# Shaping a minibinder against rubrerythrin

The target is rubrerythrin from Syntrophomonadaceae, possibly a single domain of it: MSSYEVSPQLISKIERIIDHDFEAMSLLAEVSEDIRDPTVRALITDIIGDEYGHVRFFTLLLASVTTIPVKTKMNEEYSVNLEEDNI

The starting binder has 72 residues: DPMPEALYPGLRRKVIEEAESPEELRRWIAELEEHLKYLEIYRKIATSSPEDVDQMIEVVKRVIEEAKAELQ

Predicted complex (target, then binder):
């Protein structure tokens, strides 16, 4: 039986991490616009590309913790993830 | 919008420019397509940052198209 982990607090924490990742990317982009050194700008671009990987991980983590054999009508869109867990 | 203008070159670099083989590029395409599915699901449940999610979706779609073109 898949765990029933529809904790609003857990979902909220993961969403906050994703929001922080987006904010970090936006701030890094703003910083890069004010920096003229092309080496530093390229490094910031690399860091922003790495931040994409963080968003990918946490969206997948959110999918993992919300895949539910117990149906919740409010979260039916998460049921797509049950097929990928194959449990 | 500075986030998509900065994200696109970084993601393109990691996926296309740094790929060392067609197999690596195909793996990236599959990973990006999988993430795109989850981004679209997340977009429906997100309570904040909807514009950022939409912008990331568009960047990911663009990189997928370009990566597929590189395989041709």
């Amino acid at each position: 039986m898949s765990s029933y982990e529809v904790s609003p607090q857990l979902i909220s924490k993961i969403e906050r991490i994703i929001d922080h990742d987006f904010e970090a990317m936006s701030l890094l982009a703003e910083v890069s616009e004010d920096i003229r050194d092309p080496t530093v700008r390229a490094l910031i671009t690399d860091i922003i590309g790495d931040e994409y990987g963080h968003v990918r991980f946490f969206t997948l983590l959110l999918a993992s913790v919300t895949t539910i054999p117990v149906k919740t009508k409010m979260n039916e869109e998460y049921s797509v993830n049950l097929e990928e867990d194959n449990i | 919008d500075p986030m998509p203008e900065a994200l696109y070159p970084g993601l393109r670099r990691k996926v296309i420019e740094e790929a060392e083989s067609p197999e690596e590029l195909r793996r990236w395409i599959a990973e990006l397509e999988e993430h795109l599915k989850y981004l679209e699901i997340y977009r429906k449940i997100a309570t904040s940052s909807p514009e950022d999610v939409d912008q990331m979706i568009e960047v990911v779609k663009r990189v997928i198209e370009e990566a597929k073109a590189e395989l041709q």

The site lies on the target's helices, where Phe22, Met25, Tyr52 and Val55 offer hydrophobic surface and Glu15, Asp19, Asp46 and Arg56 supply charges. The binder meets it with three helices and a loop. Every structure here, and every gain, loss or tie, is computed rather than measured.

Each round edits the template, meaning the best design so far, and is judged against it. Edited residues always belong to the binder.

## The helices across the target's face

His35, in the binder's second helix, hydrogen-bonds to target Tyr52 and Thr59 and lies against Val55 and Arg56. Met56, in the third, touches target Phe22, Met25, Tyr52 and Val55. What happens with histidine 35 to methionine and methionine 56 to leucine?

Predicted binding deteriorates, and the binder has no reliable placement. Lost hydrogen bonds or leucine's shorter, branched shape could be responsible.

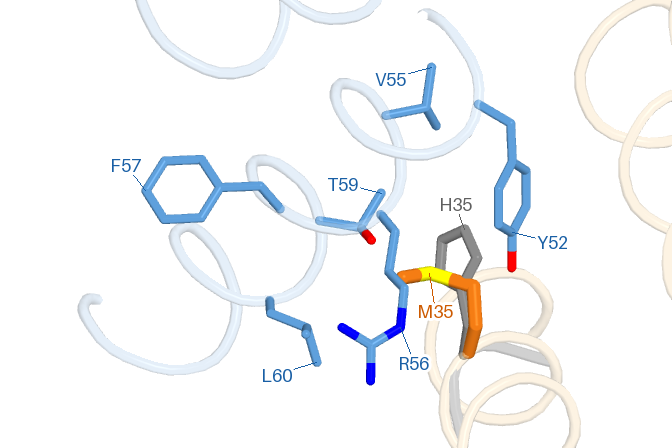
Histidine 35 to methionine, overlaid on the template's pose, with the old side chain gray, the new one orange, and target residues including Tyr52, Arg56 and Thr59 blue. Only one of the repeated predictions is pictured each time, with dashes for its possible hydrogen bonds; some don't hold up in repeat predictions, and the text doesn't count them.

Glu5, in the first helix, sits near the like-charged target Glu33, while Val53, in the third, rests on target Phe22. Do glutamate 5 to isoleucine and valine 53 to methionine improve on the template?

No, predicted binding declines, and the pose becomes uncertain. Any relief from repulsion may be outweighed by a poorer fit for the longer methionine.

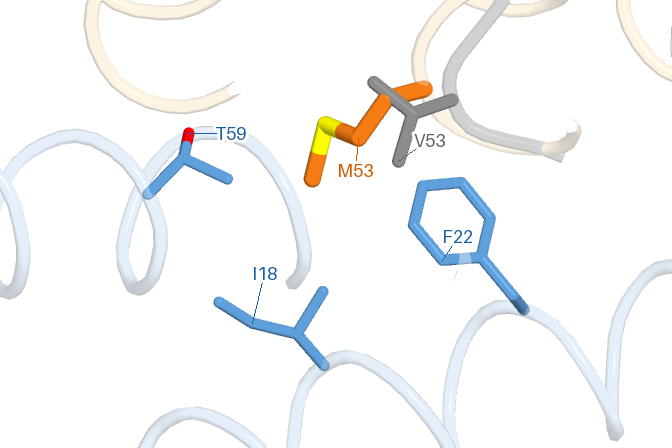
Valine 53 to methionine, with target Ile18, Phe22 and Thr59.

In the second helix, Glu34 forms a salt bridge with target Arg56, and Tyr42 contacts target Glu15, Ile18, Thr59 and Leu62. Do glutamate 34 to aspartate and tyrosine 42 to phenylalanine bring stronger binding?

No, modelled binding weakens, with no dependable arrangement. Both edits are conservative, but the acid's reach or the tyrosine's hydroxyl may matter.

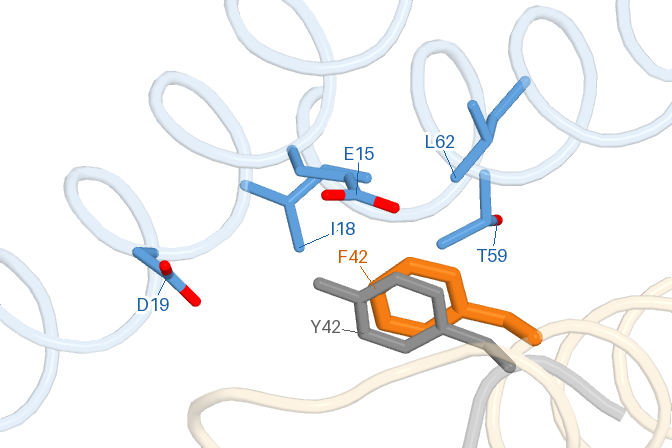
Tyrosine 42 to phenylalanine, with target Glu15, Ile18, Asp19, Thr59 and Leu62.

His35 has its hydrogen bonds to target Tyr52 and Thr59, whereas Lys44, further along that helix, has no lasting contact. With histidine 35 to leucine and lysine 44 to alanine, would binding stay the same?

No, it is predicted to decrease, and the placement is unclear. Suspicion falls on position 35, again unable to hydrogen-bond, though neither edit is tested alone.

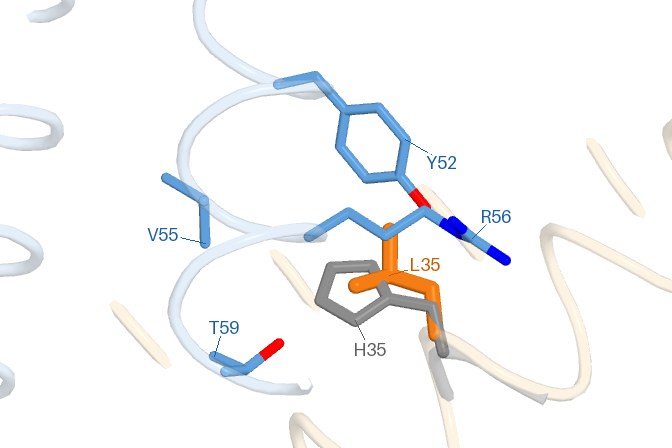
Histidine 35 to leucine, overlaid on the template's pose, with target Tyr52, Val55, Arg56 and Thr59.

Arg13, in the first helix, pairs with target Asp46, and Met56 covers the hydrophobic patch around target Phe22. What follows from arginine 13 to aspartate and methionine 56 to aspartate?

Computed binding deteriorates, and no convincing pose emerges. One edit sets acid against acid and the other puts charge on a greasy surface, so either could be costly.

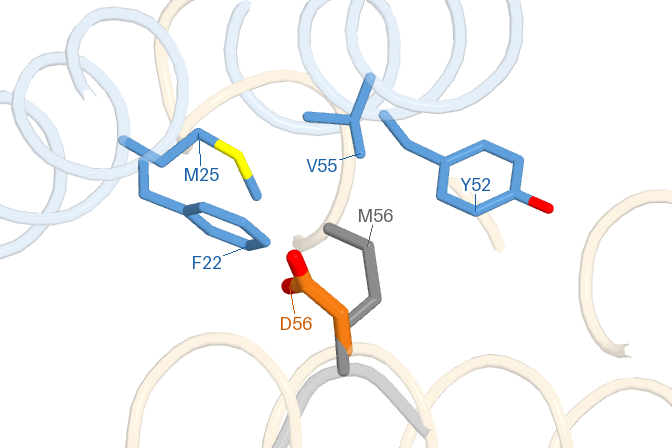
Methionine 56 to aspartate, overlaid on the template's pose, with target Phe22, Met25, Tyr52 and Val55.

Val60, in the third helix, leans on target Tyr52. Is valine 60 to phenylalanine an improvement?

No, predicted binding declines, and the complex cannot be placed with confidence. The ring probably needs more room than this spot offers.

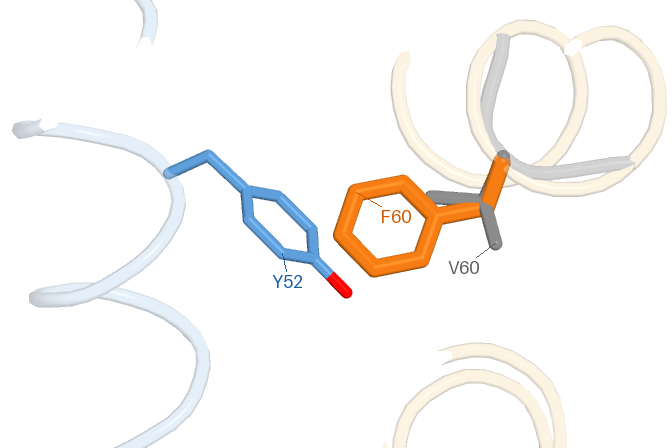
Valine 60 to phenylalanine, overlaid on the template's pose, with target Tyr52.

Met3, near the start of the first helix, touches target Phe22 and Met25, and Glu34 pairs with target Arg56. Do methionine 3 to glutamine and glutamate 34 to arginine strengthen binding?

No, it weakens in the prediction, leaving the pose in doubt. Glutamine makes a hydrophobic contact polar, and arginine plausibly turns attraction into repulsion.

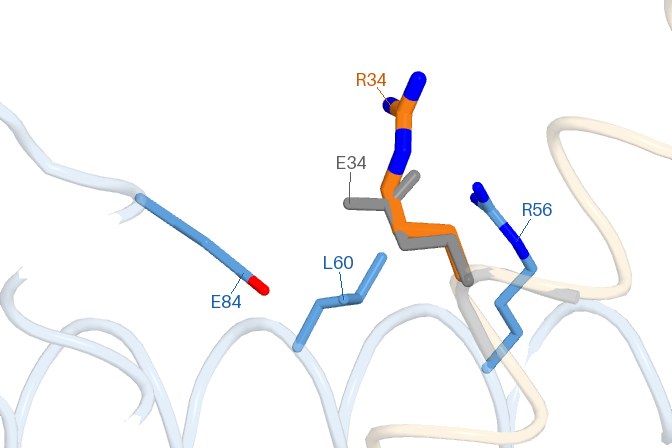
Glutamate 34 to arginine, overlaid on the template's pose, with target Arg56, Leu60 and Glu84.

Arg13 bridges to target Asp46, and Val60 meets target Tyr52. If arginine 13 to serine and valine 60 to leucine were the only differences, would binding hold steady?

No, it is expected to fall, with no trustworthy placement. Serine gives up the salt bridge, while leucine, like phenylalanine, may crowd the tyrosine.

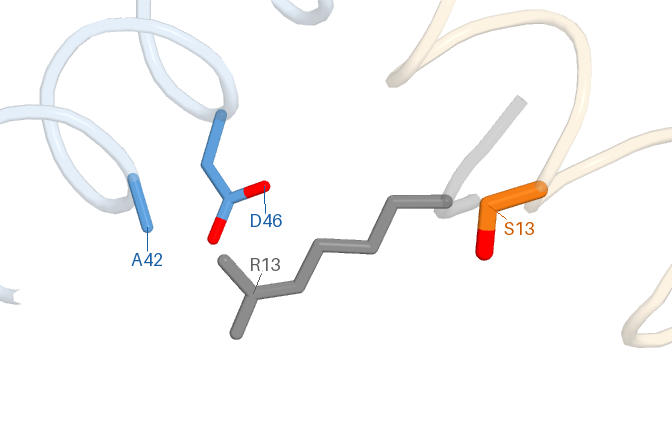
Arginine 13 to serine, with target Ala42 and Asp46.

Leu7, in the first helix, rests against target Ile48. What does leucine 7 to valine do?

Modelled binding deteriorates, and the pose is unresolved. Valine may be too short to fill the space, and it also suits helices less well. The starting design remains the template.

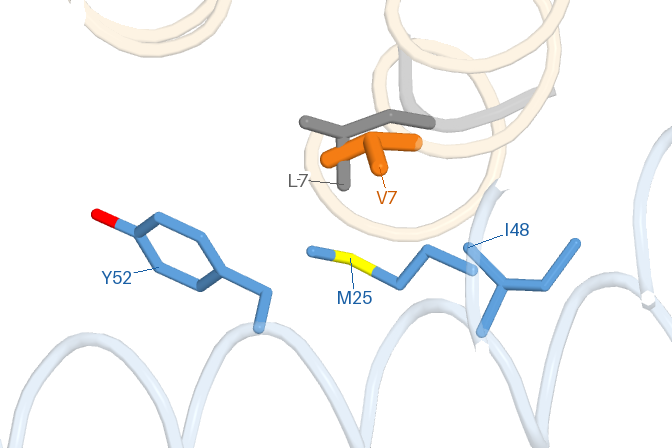
Leucine 7 to valine, with target Met25, Ile48 and Tyr52.

## The loop and neighbouring helices

Pro2, at the tip of the first helix, touches target Ala29. Ile45, in the loop between the second and third helices, touches target Tyr78. Do proline 2 to alanine and isoleucine 45 to arginine improve binding?

Yes, predicted binding improves, and both edits enter the template. Ala2 keeps the Ala29 contact, while Arg45 forms a salt bridge with target Glu15 and lies along Leu62. Binder Tyr42 gains a hydrogen bond to target Asp19, and binder Leu7 and Tyr38 reach target Tyr52 and Thr59, respectively. Arginine's charged tip and long hydrocarbon stem seem suited to this mixed surface, though alanine may contribute.

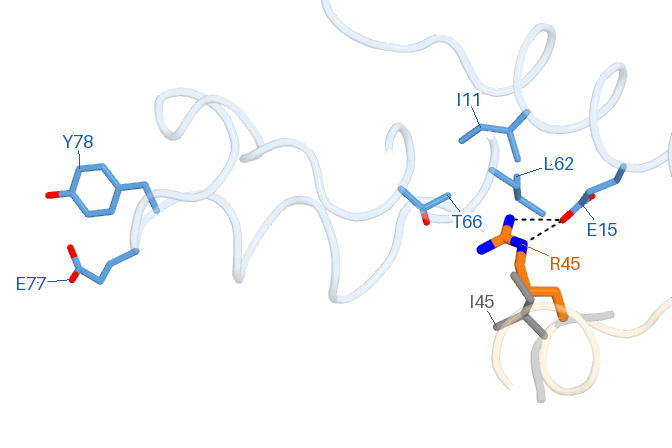
Isoleucine 45 to arginine, with target Glu15, Leu62 and Tyr78.

His35 still hydrogen-bonds to target Tyr52 and Thr59 beside Arg56, while Ala46, in the loop, makes no regular contact. Do histidine 35 to aspartate and alanine 46 to serine bring stronger binding?

Yes, predicted binding is much stronger, and both are carried forward. Asp35 gives up Thr59 and Val55 but keeps the Tyr52 hydrogen bond and adds a salt bridge with Arg56. Ser46 stays clear of the target. An acid can satisfy both tyrosine and arginine, as methionine and leucine cannot, which makes it the likelier cause, although serine could influence the loop.

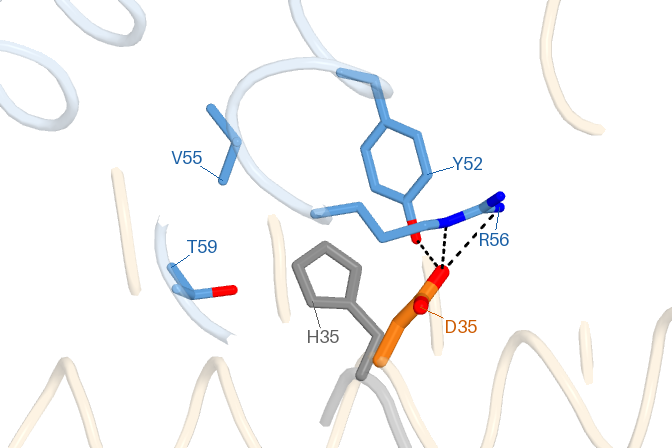
Histidine 35 to aspartate, with target Tyr52, Val55, Arg56 and Thr59.

In this template, binder Met3 touches target Met25, and binder Ala6 touches target Ala29. With methionine 3 to leucine and alanine 6 to glycine, would binding remain the same?

No, it is predicted to drop sharply. Leu3 retains Met25, but Gly6 only grazes target Ala29 and Ile48. Losing the methyl group may leave a gap and loosen the first helix, and leucine may share the blame.

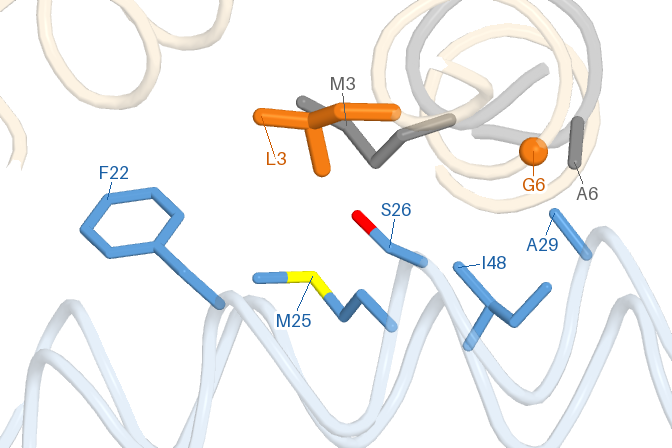
Methionine 3 to leucine and alanine 6 to glycine, with target Phe22, Met25, Ala29 and Ile48.

The loop's Arg45 holds target Glu15 and lies along Leu62. What happens with arginine 45 to leucine?

Computed binding deteriorates greatly, and the binder loses any reliable placement. This lone edit shows that the arginine matters to the prediction, probably through its charge, which neither leucine nor the original isoleucine supplies.

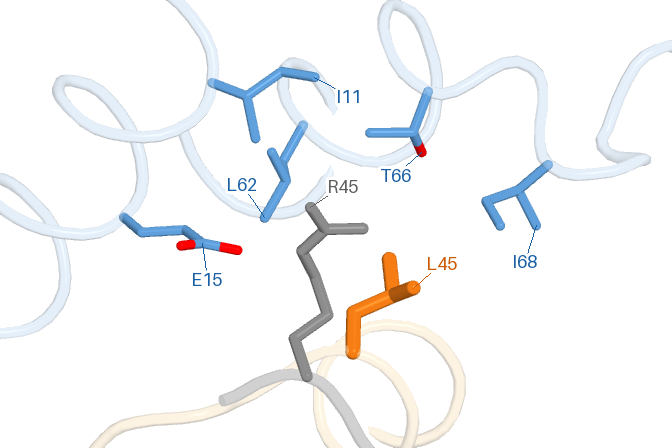
Arginine 45 to leucine, with target Ile11, Glu15, Leu62 and Thr66.

Ala6 sits against target Ala29, and Asp35 engages target Tyr52 and Arg56. Do alanine 6 to glutamate and aspartate 35 to leucine improve on the template?

No, predicted binding declines steeply, without a credible pose. Leucine can make neither of aspartate's polar bonds, and glutamate may be too large, or too near target Glu33.

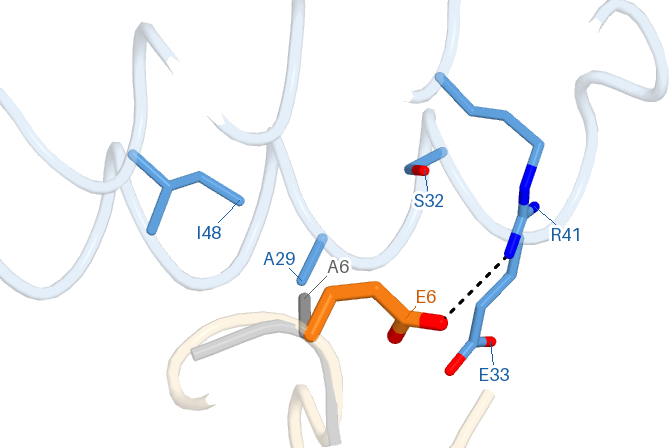
Alanine 6 to glutamate, with target Ala29, Glu33 and Ile48.

## The first helix and the surface around target Phe22

Met3 contacts target Met25, while the loop's Ser49 now has no persistent partner. Do methionine 3 to phenylalanine and serine 49 to valine bring stronger binding?

No, modelled binding roughly matches the template, which is kept. Phe3 touches target Phe22 and Met25, and Val49 meets target Asp19, Phe22 and Glu23. The added contacts do not explain the tie; perhaps covering acids with valine offsets the extra packing.

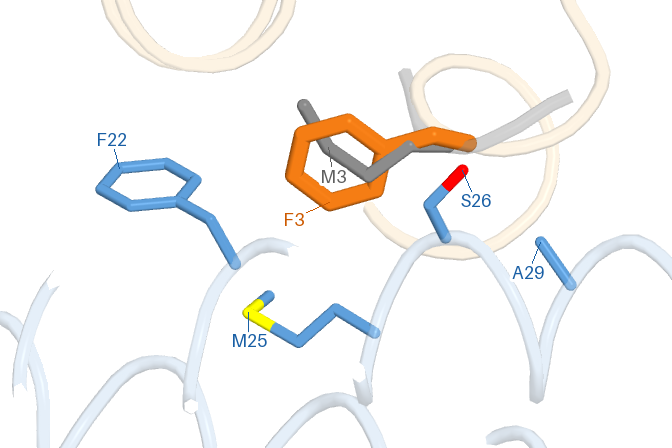
Methionine 3 to phenylalanine, with target Phe22, Met25, Ser26 and Ala29.

Ala6 touches target Ala29, while Asp52, in the third helix, rests on target Phe22 and hydrogen-bonds to Ser26. Would alanine 6 to glycine and aspartate 52 to lysine leave binding unchanged?

No, it is expected to decrease. Gly6 again makes only glancing contact, and Lys52 keeps Phe22 but loses the hydrogen bond. Either loss could matter, and a new salt bridge from binder Lys14 to target Asp50 apparently fails to compensate.

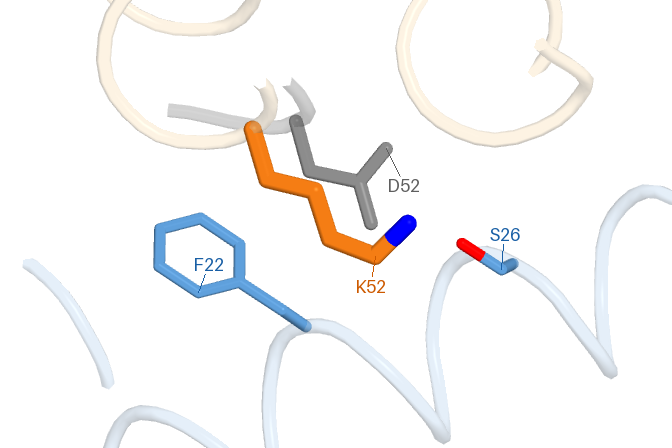
Aspartate 52 to lysine, with target Phe22 and Ser26.

Ala2 lies against target Ala29 and Glu30, and the loop's Ser48 hydrogen-bonds to target Asp19. What follows from alanine 2 to methionine and serine 48 to threonine?

Predicted binding deteriorates markedly. Met2 touches target Ala29 and Glu33, and Thr48 merely brushes Asp19. The lost hydrogen bond or added bulk beside the acids may contribute, though such modest changes hardly account for so large a drop.

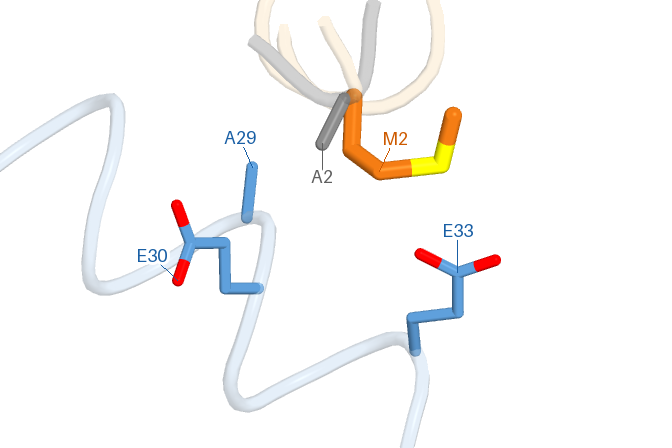
Alanine 2 to methionine, with target Ala29, Glu30 and Glu33.

Gly10, in the first helix, scarcely reaches target Thr45. Does glycine 10 to tryptophan improve binding?

Yes, predicted binding improves, and the edit joins the template. Trp10 spreads across target Thr45, Gly49 and Tyr52. Because Gly49 has no side chain, it probably leaves a hollow that the broad ring can fill.

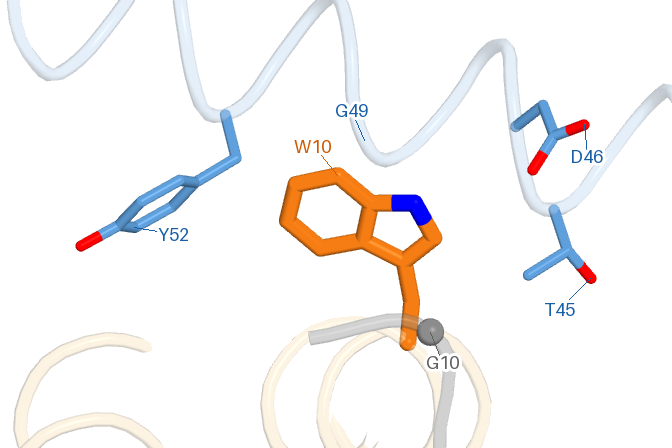
Glycine 10 to tryptophan, with target Thr45, Asp46, Gly49 and Tyr52.

## The whole interface

The best design overall is this template: DAMPEALYPWLRRKVIEEAESPEELRRWIAELEEDLKYLEIYRKRSTSSPEDVDQMIEVVKRVIEEAKAELQ

It carries Ala2, Trp10, Asp35, Arg45 and Ser46. It is predicted to bind far better than the starting design, with a confidently modelled interface.

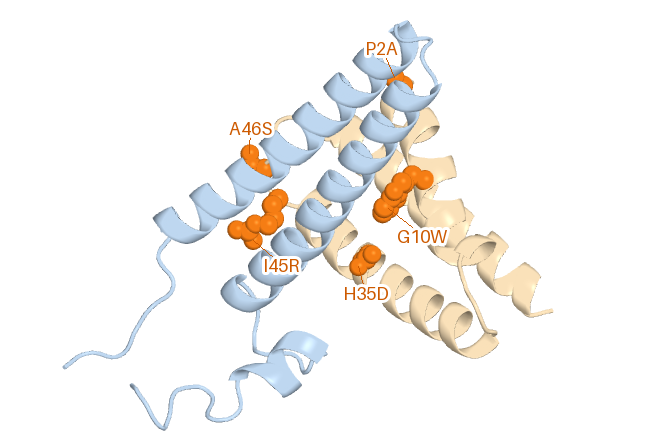
The final complex, with the target pale blue, the binder pale orange and side chains that differ from the start as orange spheres.

The predictions favor a hydrophobic centre with matched charges around it. On the binder, that means a large aromatic at 10 over target Gly49, an acid at 35 for target Tyr52 and Arg56, and arginine at 45 for target Glu15. Leucine at 7 and valine at 60 suit target Tyr52, and lone edits support both.

Paired edits argue more tentatively for keeping binder Met56 and Val53 on target Phe22, Arg13 opposite target Asp46, Tyr42 and Ser48 near target Asp19, Asp52 beside target Ser26, and alanines at 2 and 6 near target Ala29. Position 3 seems to accept methionine or phenylalanine.

The predictions discourage hydrophobic replacements at binder positions 35 and 45, extra bulk at 60, valine at 7 and, less certainly, glycine at 6, charge at 56, and like charges facing target Asp46 or Arg56.